Student: The target is an Ig-like SoxY domain-containing protein.

Target sequence: MYLSALGLLGISSWLVPSLGMAKKPEAMEAIAKIVGSNAIRDGRVKLVIPPLVESGNLVVLKLSIESPMTANDYVKAVHVVSEANPFPNIFTAYFTPRSGRAELTTRVRLADSQRVWAIAQMSDGSFWQGYADTLVTLSACTEMI

Starting minibinder: QDEDKYNLIIEFITDNGEIKTFSFSLKDEKEFYFIANVGDSIIVELDNGKEYEIDIDDDNVEIDLDEIIKKQ

In silico complex, binder last:
Amino acid sequence: MYLSALGLLGISSWLVPSLGMAKKPEAMEAIAKIVGSNAIRDGRVKLVIPPLVESGNLVVLKLSIESPMTANDYVKAVHVVSEANPFPNIFTAYFTPRSGRAELTTRVRLADSQRVWAIAQMSDGSFWQGYADTLVTLSACTEMI
Amino acid sequence: QDEDKYNLIIEFITDNGEIKTFSFSLKDEKEFYFIANVGDSIIVELDNGKEYEIDIDDDNVEIDLDEIIKKQ
């Protein structure tokens, strides 16, 4: 009666490692140019992309930043930065208190499996970040050949 | 201050490094924008759930949403 011991050893969460997906240095340099010497804090920024896509040509990206969007407290800009695209800056959105909400849904091209960063500059000069990881199966399909 | 007449400005960088800039104006500051790049057009969804398809004009990257809504 030892079948339960095998079930407890089921470390089946050995998913594909996400390391080695992307060219990080160009993205880090782009982020450094965005923030300069200012600290970047985690939080406020929610970036949602599908964790797995078959094609990187037209990937839905949802972005939201915690902000009341008032004249004294709003998002000034959000920079979306790729680790693997030919150019690290994917897009920049410049908000105002008149933007209504600090939310955006768009579609972007992701050249390969990567981490995508969103860097928000708040009206008070603070910088906040979020990220999302995605796998693009185009490389996996090619590799199977 | 940022831009006086625009609610939202988006700069996309293409695979060959070209910058495409879209500037949106709408009088009602409570409007929520959803933007998708679909072929030669942009789809904007307002927070009332209505969608507007805007043809990308290489010579005109300024989008007056009040005029687009009025034409519907």
């Amino acid at each position: 009666m030892y079948l339960s011991a095998l079930g407890l050893l089921g470390i089946s969460s050995w998913l594909v490692p996400s390391l080695g997906m992307a060219k990080k240095p160009e993205a880090m340099e782009a982020i450094a140019k965005i923030v300069g010497s200012n600290a970047i804090r985690d939080g406020r920024v929610k970036l949602v992309i599908p964790p797995l896509v078959e094609s990187g040509n037209l990937v839905v990206l949802k972005l939201s930043i915690e902000s009341p969007m008032t004249a004294n407290d709003y998002v000034k800009a959000v920079h979306v930065v790729s680790e693997a695209n030919p150019f690290p800056n994917i897009f920049t959105a410049y908000f105002t208190p008149r933007s209504g909400r600090a939310e955006l849904t768009t579609r972007v091209r992701l050249a390969d499996s990567q981490r995508v960063w969103a860097i928000a500059q708040m009206s008070d000069g603070s910088f906040w970040q979020g990220y999302a990881d995605t796998l693009v199966t185009l490389s996996a399909c090619t590799e199977m050949i | 201050q940022d831009e006086d007449k625009y609610n939202l400005i988006i700069e996309f960088i293409t695979d060959n490094g070209e910058i495409k800039t879209f500037s949106f104006s709408l009088k009602d500051e409570k409007e929520f924008y959803f933007i998708a790049n679909v072929g030669d057009s942009i789809i904007v969804e307002l927070d009332n759930g209505k969608e507007y398809e805007i043809d990308i004009d290489d010579d005109n990257v300024e989008i007056d949403l009040d005029e687009i809504i009025k034409k519907q």

All structures and binding effects here are computed, and none is measured.

Does swapping L to I at position 8 reduce the binder's affinity for the target?

Tutor: Yes, predicted affinity decreases, so the starting design remains the template, the best so far. Both side chains rest against target F95. Binder A36 gains a backbone hydrogen bond with target R107, while binder Y6 loses one to target R98. Isoleucine branches closer to the backbone and may fit less comfortably here.

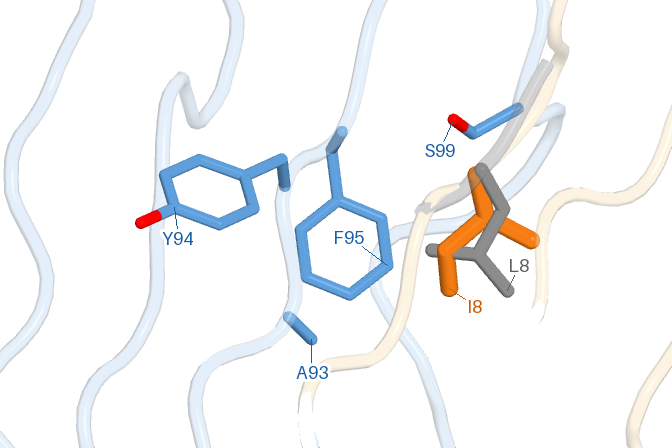
L to I at position 8, with the old side chain in gray, the new in orange, and target A93, Y94, F95 and S99 in blue. In every panel, a dashed line is a polar contact in that particular model; the text counts only contacts that most of the models share.

Student: State whether L to D at position 8 is favourable or unfavourable for binding.

Tutor: Strongly unfavourable in the prediction. The mutant cannot be placed reliably on the target. A short, charged aspartate is probably a poor substitute for leucine against the nonpolar ring of target F95.

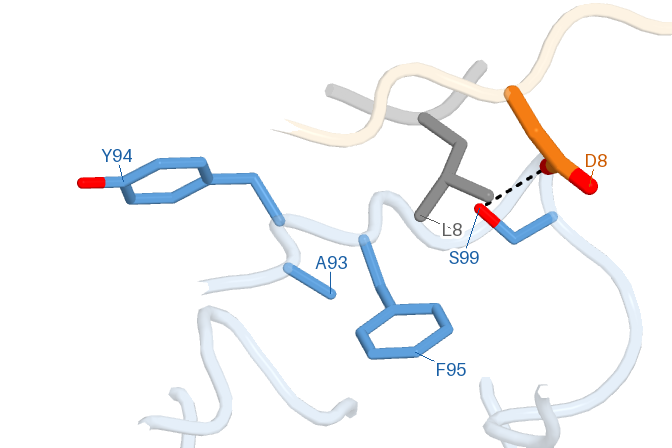
L to D at position 8, near target Y94 and F95.

Student: Is I to T at position 9, with I to S at position 56, predicted to improve on the template?

Tutor: No, it is a large step backward, with no dependable binding arrangement. Binder I9 pairs its backbone with target Y94 and leans against it, whereas binder I56 has no lasting target contact. The polar replacements might disturb the interface, the binder's fold or both.

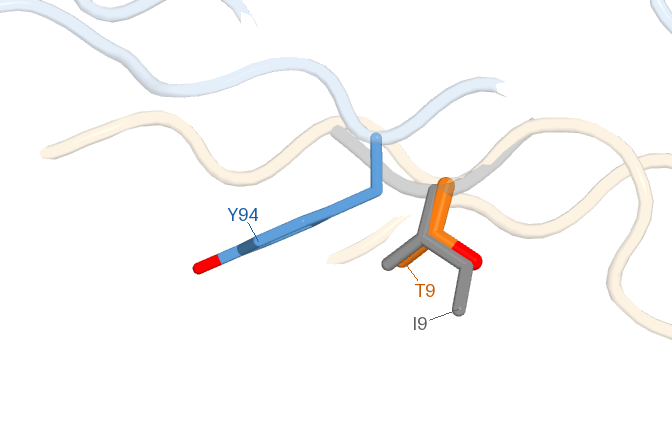
I to T at position 9, beside target Y94.

Student: Does combining K to Q at position 5, N to K at position 7, I to T at position 10 and D to A at position 15 reduce affinity?

Tutor: Yes, predicted affinity falls sharply, and the mutant's placement is uncertain. In the template, N7 hydrogen-bonds to target T96, R98 and S99, I10 meets target F91, and D15 forms a salt bridge with target R109. Binder K5 only grazes target R98. No single swap can be blamed.

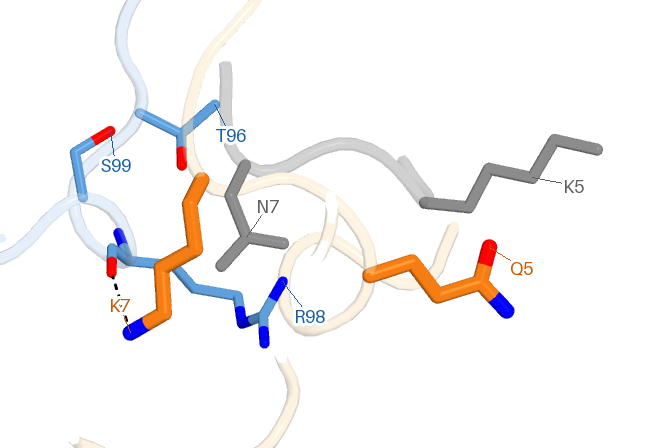
N to K at position 7 and K to Q at position 5, near target T96, R98 and S99.

Student: Is I to T at position 13, with A to D at position 36, favourable or unfavourable?

Tutor: It is predicted to be favourable, and both swaps enter the template. Binder T13 keeps the contact with target F87 and the backbone pairing with target I90, and adds a hydrogen bond to the backbone of target N89. Where alanine hardly reaches the target, binder D36 forms a salt bridge with target R107. Either new polar contact could help.

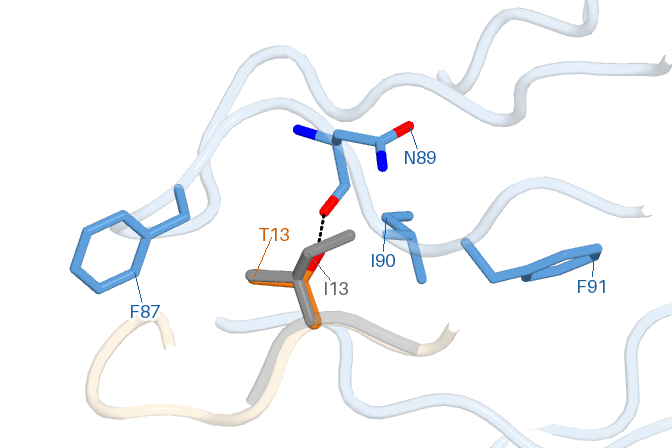
I to T at position 13, among target F87, N89, I90 and F91.

Student: Would E to Y at position 3, I to V at position 9, E to T at position 31 and F to S at position 34 together improve on the template?

Tutor: Yes, a predicted improvement, and all four carry forward. Binder Y3 trades a backbone bond to target R98 for packing against target Y94, which binder V9 still holds and binder E11 now hydrogen-bonds. Binder T31 touches target R101 without the former salt bridge. Binder S34 lies against target T105, whose backbone pairing shifts from position 34 to binder Y33. This mutant alone cannot apportion the credit.

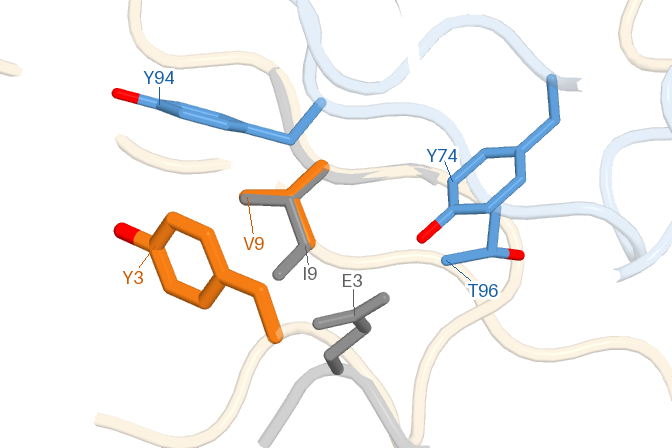
I to V at position 9 and E to Y at position 3, with target Y74, Y94 and T96.

Student: Does I to V at position 35 reduce affinity?

Tutor: No, predicted affinity increases, and valine joins the template. Both residues sit against target L104 and make backbone hydrogen bonds to target T105 and T106, so the contacts do not explain the gain.

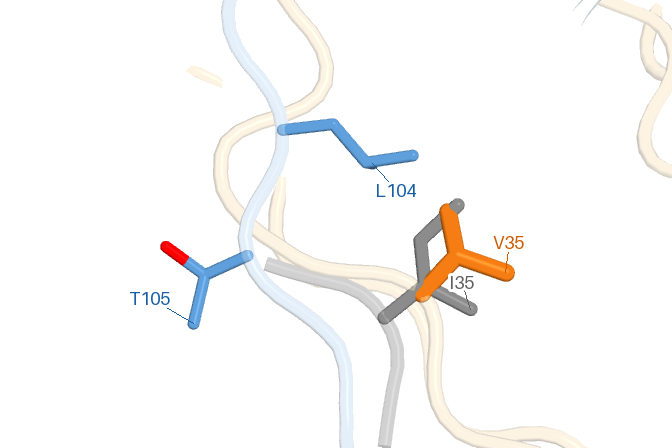
I to V at position 35, beside target L104 and T105.

Student: State whether F to V at position 12 is favourable or unfavourable.

Tutor: Unfavourable, as modelled. Phenylalanine presses against target F91, while valine only brushes target I90 and F91. Backbone bonds also shift along the binder's third strand, with losses at Y33 and V35 and a gain at D36. Valine seems too short to replace the ring.

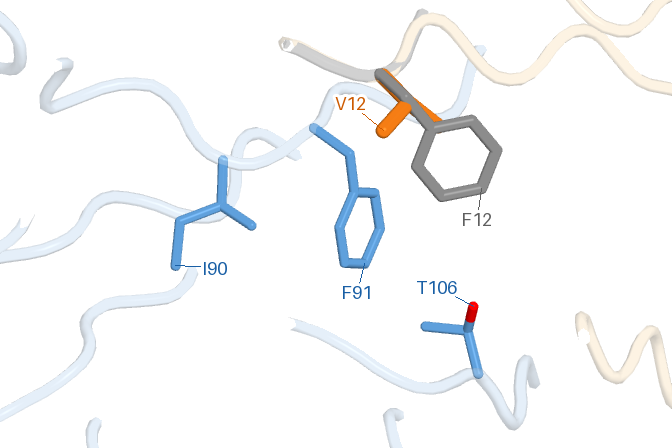
F to V at position 12, near target I90, F91 and T106.

Student: Is N to R at position 7, with D to A at position 36, predicted to be an improvement?

Tutor: No, a large step backward. Binder R7 still reaches target R98 and S99, but the bond to target T96 disappears, as do those from binder D4 and Y6 to target R98. Alanine touches target R107 without aspartate's salt bridge or hydrogen bond. Both swaps make the binder more positive near target arginines, which may contribute.

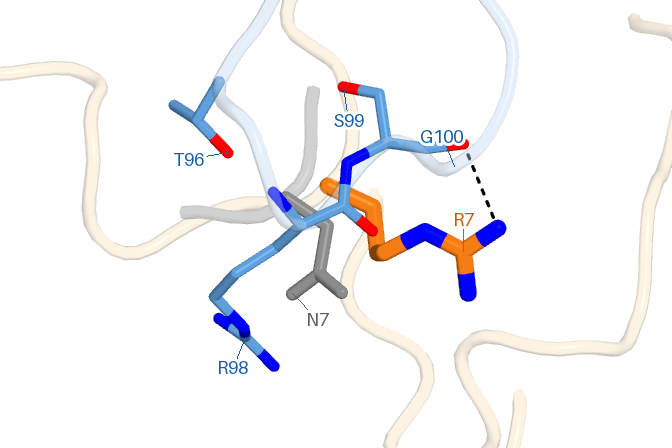
N to R at position 7, beside target T96, R98 and S99.

Student: Does L to Y at position 8, with T to L at position 14, reduce affinity?

Tutor: Yes, computed affinity drops greatly. Position 8 still meets target F95, and position 14 still only skims target F87, but binder V35 loses its packing with target L104. The bulky tyrosine might crowd the interface, though its effect is not isolated.

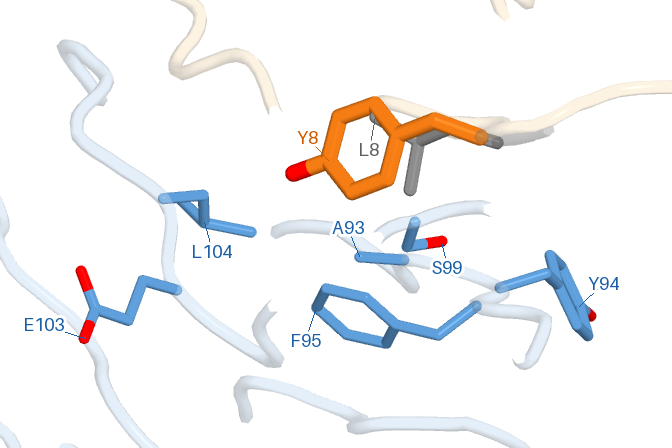
L to Y at position 8, near target F95, S99 and L104.

Student: Is L to R at position 26 favourable or unfavourable?

Tutor: The prediction is unfavourable. Leucine lightly touches target R98, whereas arginine finds no stable partner on the target. Repulsion between the two positive charges is a plausible reason.

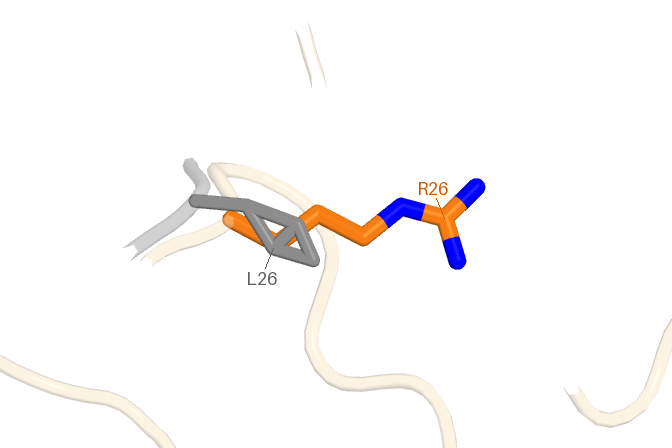
L to R at position 26, with no target residue close enough to be drawn.

Student: Is Y to L at position 3 expected to improve on the template?

Tutor: No, a step backward. Leucine still contacts target Y94 and even adds a backbone bond to target R98. An aromatic ring may simply be the better partner for that tyrosine.

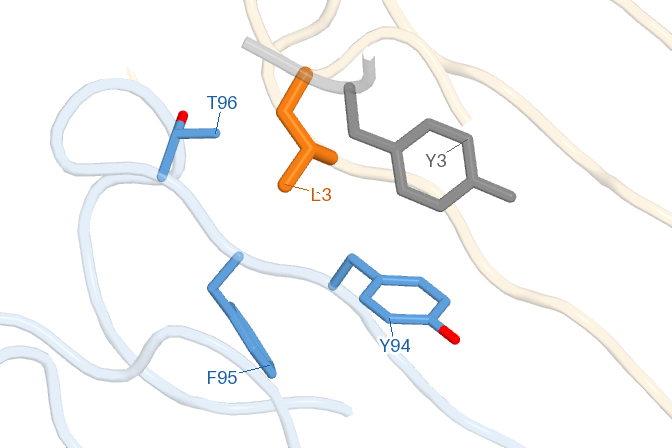
Y to L at position 3, beside target Y94, F95 and T96.

Student: Does L to Y at position 26 reduce affinity?

Tutor: No, predicted affinity holds about steady, and the template keeps leucine. Tyrosine settles against target S99 and hydrogen-bonds to its backbone, but other contacts go, including binder I10 with target F91 and binder E29 with target R98. Gains and losses may cancel.

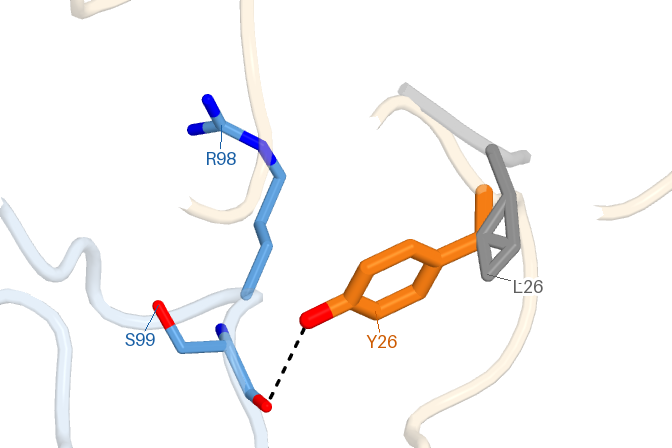
L to Y at position 26, near target R98 and S99.

Student: State whether D to P at position 36 is favourable or unfavourable.

Tutor: Unfavourable, by prediction. Proline contacts target T106, giving up aspartate's salt bridge and hydrogen bond with target R107. Binder Y33 also loses its backbone pairing with target T105. Both the missing charge and proline's constrained backbone could matter in this strand.

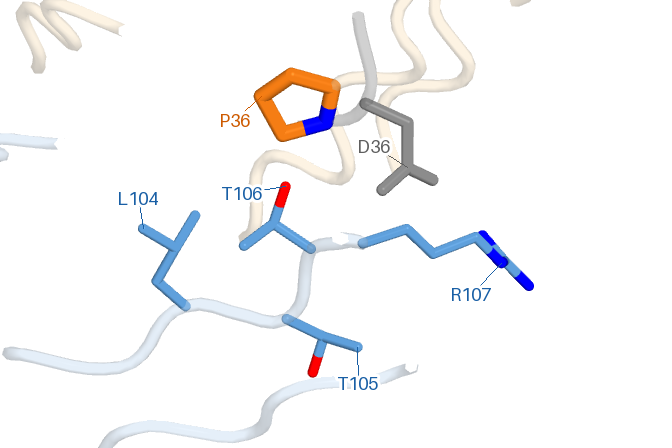
D to P at position 36, along target T105, T106 and R107.

Student: Is N to Q at position 7, with E to Q at position 11, predicted to be an improvement?

Tutor: No, a step backward. Binder Q11 preserves the contacts with target T92 and Y94, but binder Q7 loses the bond to target T96 and part of the hold on target R98. That suggests asparagine's shorter reach suits this spot, although the lost charge at position 11 may also count.

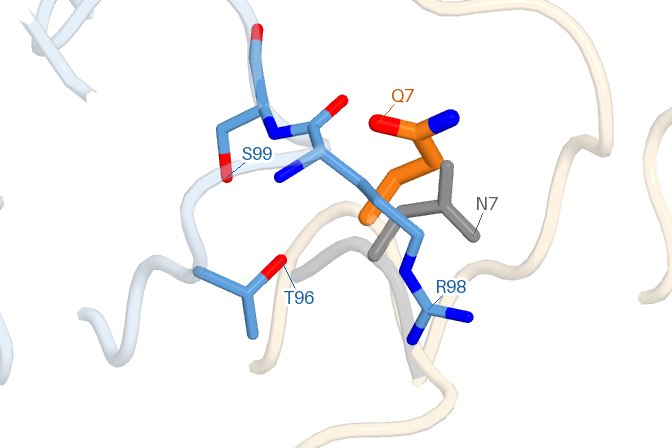
N to Q at position 7, beside target T96, R98 and S99.

Student: Does Y to E at position 3 reduce affinity?

Tutor: Yes, modelled affinity decreases. Glutamate leaves target Y94 and scarcely reaches target T96, and binder Y6 loses its backbone bond to that threonine. Because only this position returns to its starting residue, the result supports a contribution from tyrosine itself.

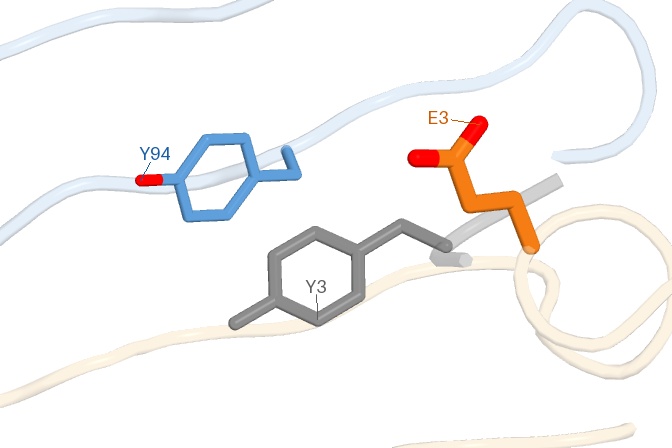
Y to E at position 3, with target Y94.

Student: Is I to R at position 10 favourable or unfavourable?

Tutor: It is predicted to be strongly unfavourable. Isoleucine nestles against target F91 and L104, and arginine exchanges both contacts for a hydrogen bond to target T106. Binder T31 and Y33 lose hydrogen bonds too. This hydrophobic patch probably accommodates a long, charged side chain poorly.

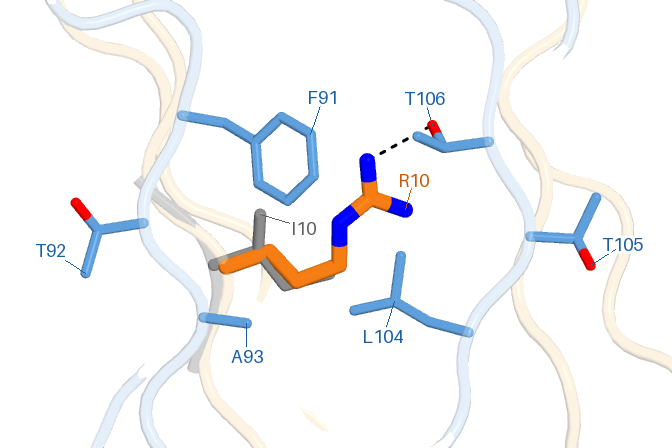
I to R at position 10, among target F91, L104 and T106.

Student: Is E to T at position 29 predicted to improve on the template?

Tutor: Yes, an improvement, and this mutant becomes the template. Glutamate lies against target R98 and G100, while threonine keeps only the first contact. With no new interaction, the reason for the gain is unclear.

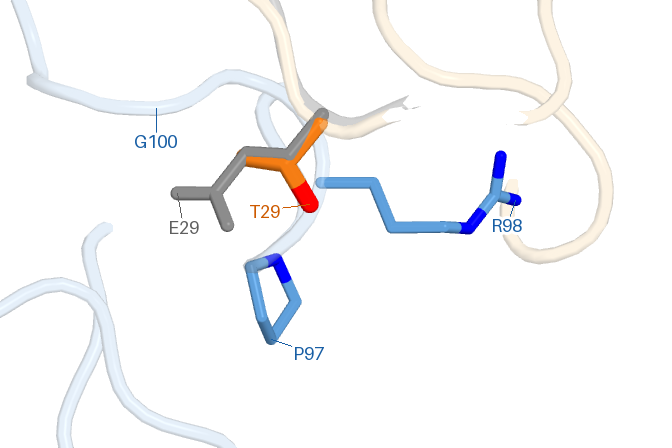
E to T at position 29, near target P97, R98 and G100.

Student: Does Y to K at position 33 reduce affinity?

Tutor: No, predicted affinity is roughly unchanged, so tyrosine stays. Either residue pairs with target T105 through the backbone, which may explain why this swap matters little.

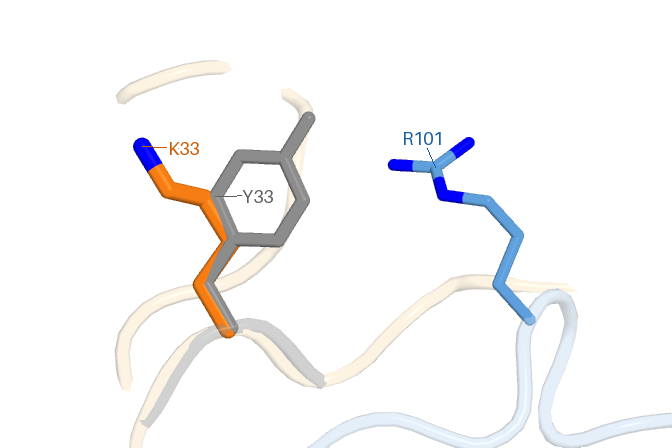
Y to K at position 33, with target R101.

Student: Which design comes out best overall?

Tutor: The current template: QDYDKYNLVIEFTTDNGEIKTFSFSLKDTKTFYSVDNVGDSIIVELDNGKEYEIDIDDDNVEIDLDEIIKKQ

It carries Y3, V9, T13, T29, T31, S34, V35 and D36. It is predicted to bind far better than the starting design, and its interface is modelled with confidence.

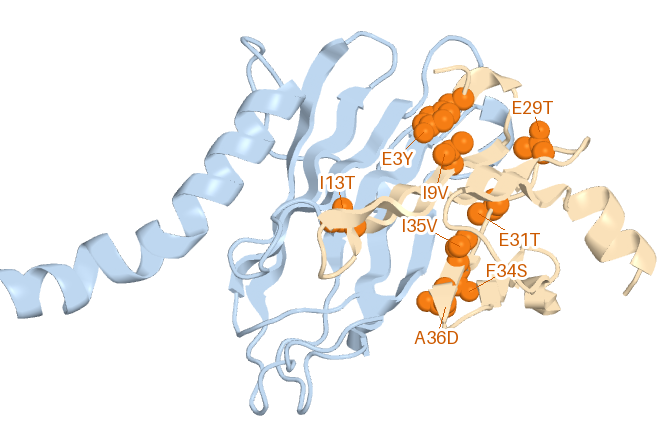
The whole final complex, with the target in pale blue, the binder in pale orange and side chains that differ from the start as orange spheres.

Student: What does this target want from a binder?

Tutor: The predictions favour two binder strands that pair with its backbone: positions 9, 11 and 13 along target Y94, T92 and I90, and positions 33 and 35 at target T105. They also favour well-fitted nonpolar side chains, with binder L8 on target F95, I10 against target F91 and L104, F12 on target F91, and V35 on target L104.

Around that core, they prefer an aromatic residue at position 3 for target Y94 and threonine over glutamate at position 29. A short amide at position 7 appears to suit target T96, R98 and S99, and aspartate at position 36 suits target R107, though the final model keeps that hydrogen bond and packing without the salt bridge. Support for N7, V9, T13, T31 and S34 in the binder comes only from combined swaps.

Above all, the predictions argue against charge in the hydrophobic patch at positions 8 and 10. They also disfavour replacing leucine at 8 even with isoleucine, shrinking position 12, and putting arginine at 26 or proline at 36.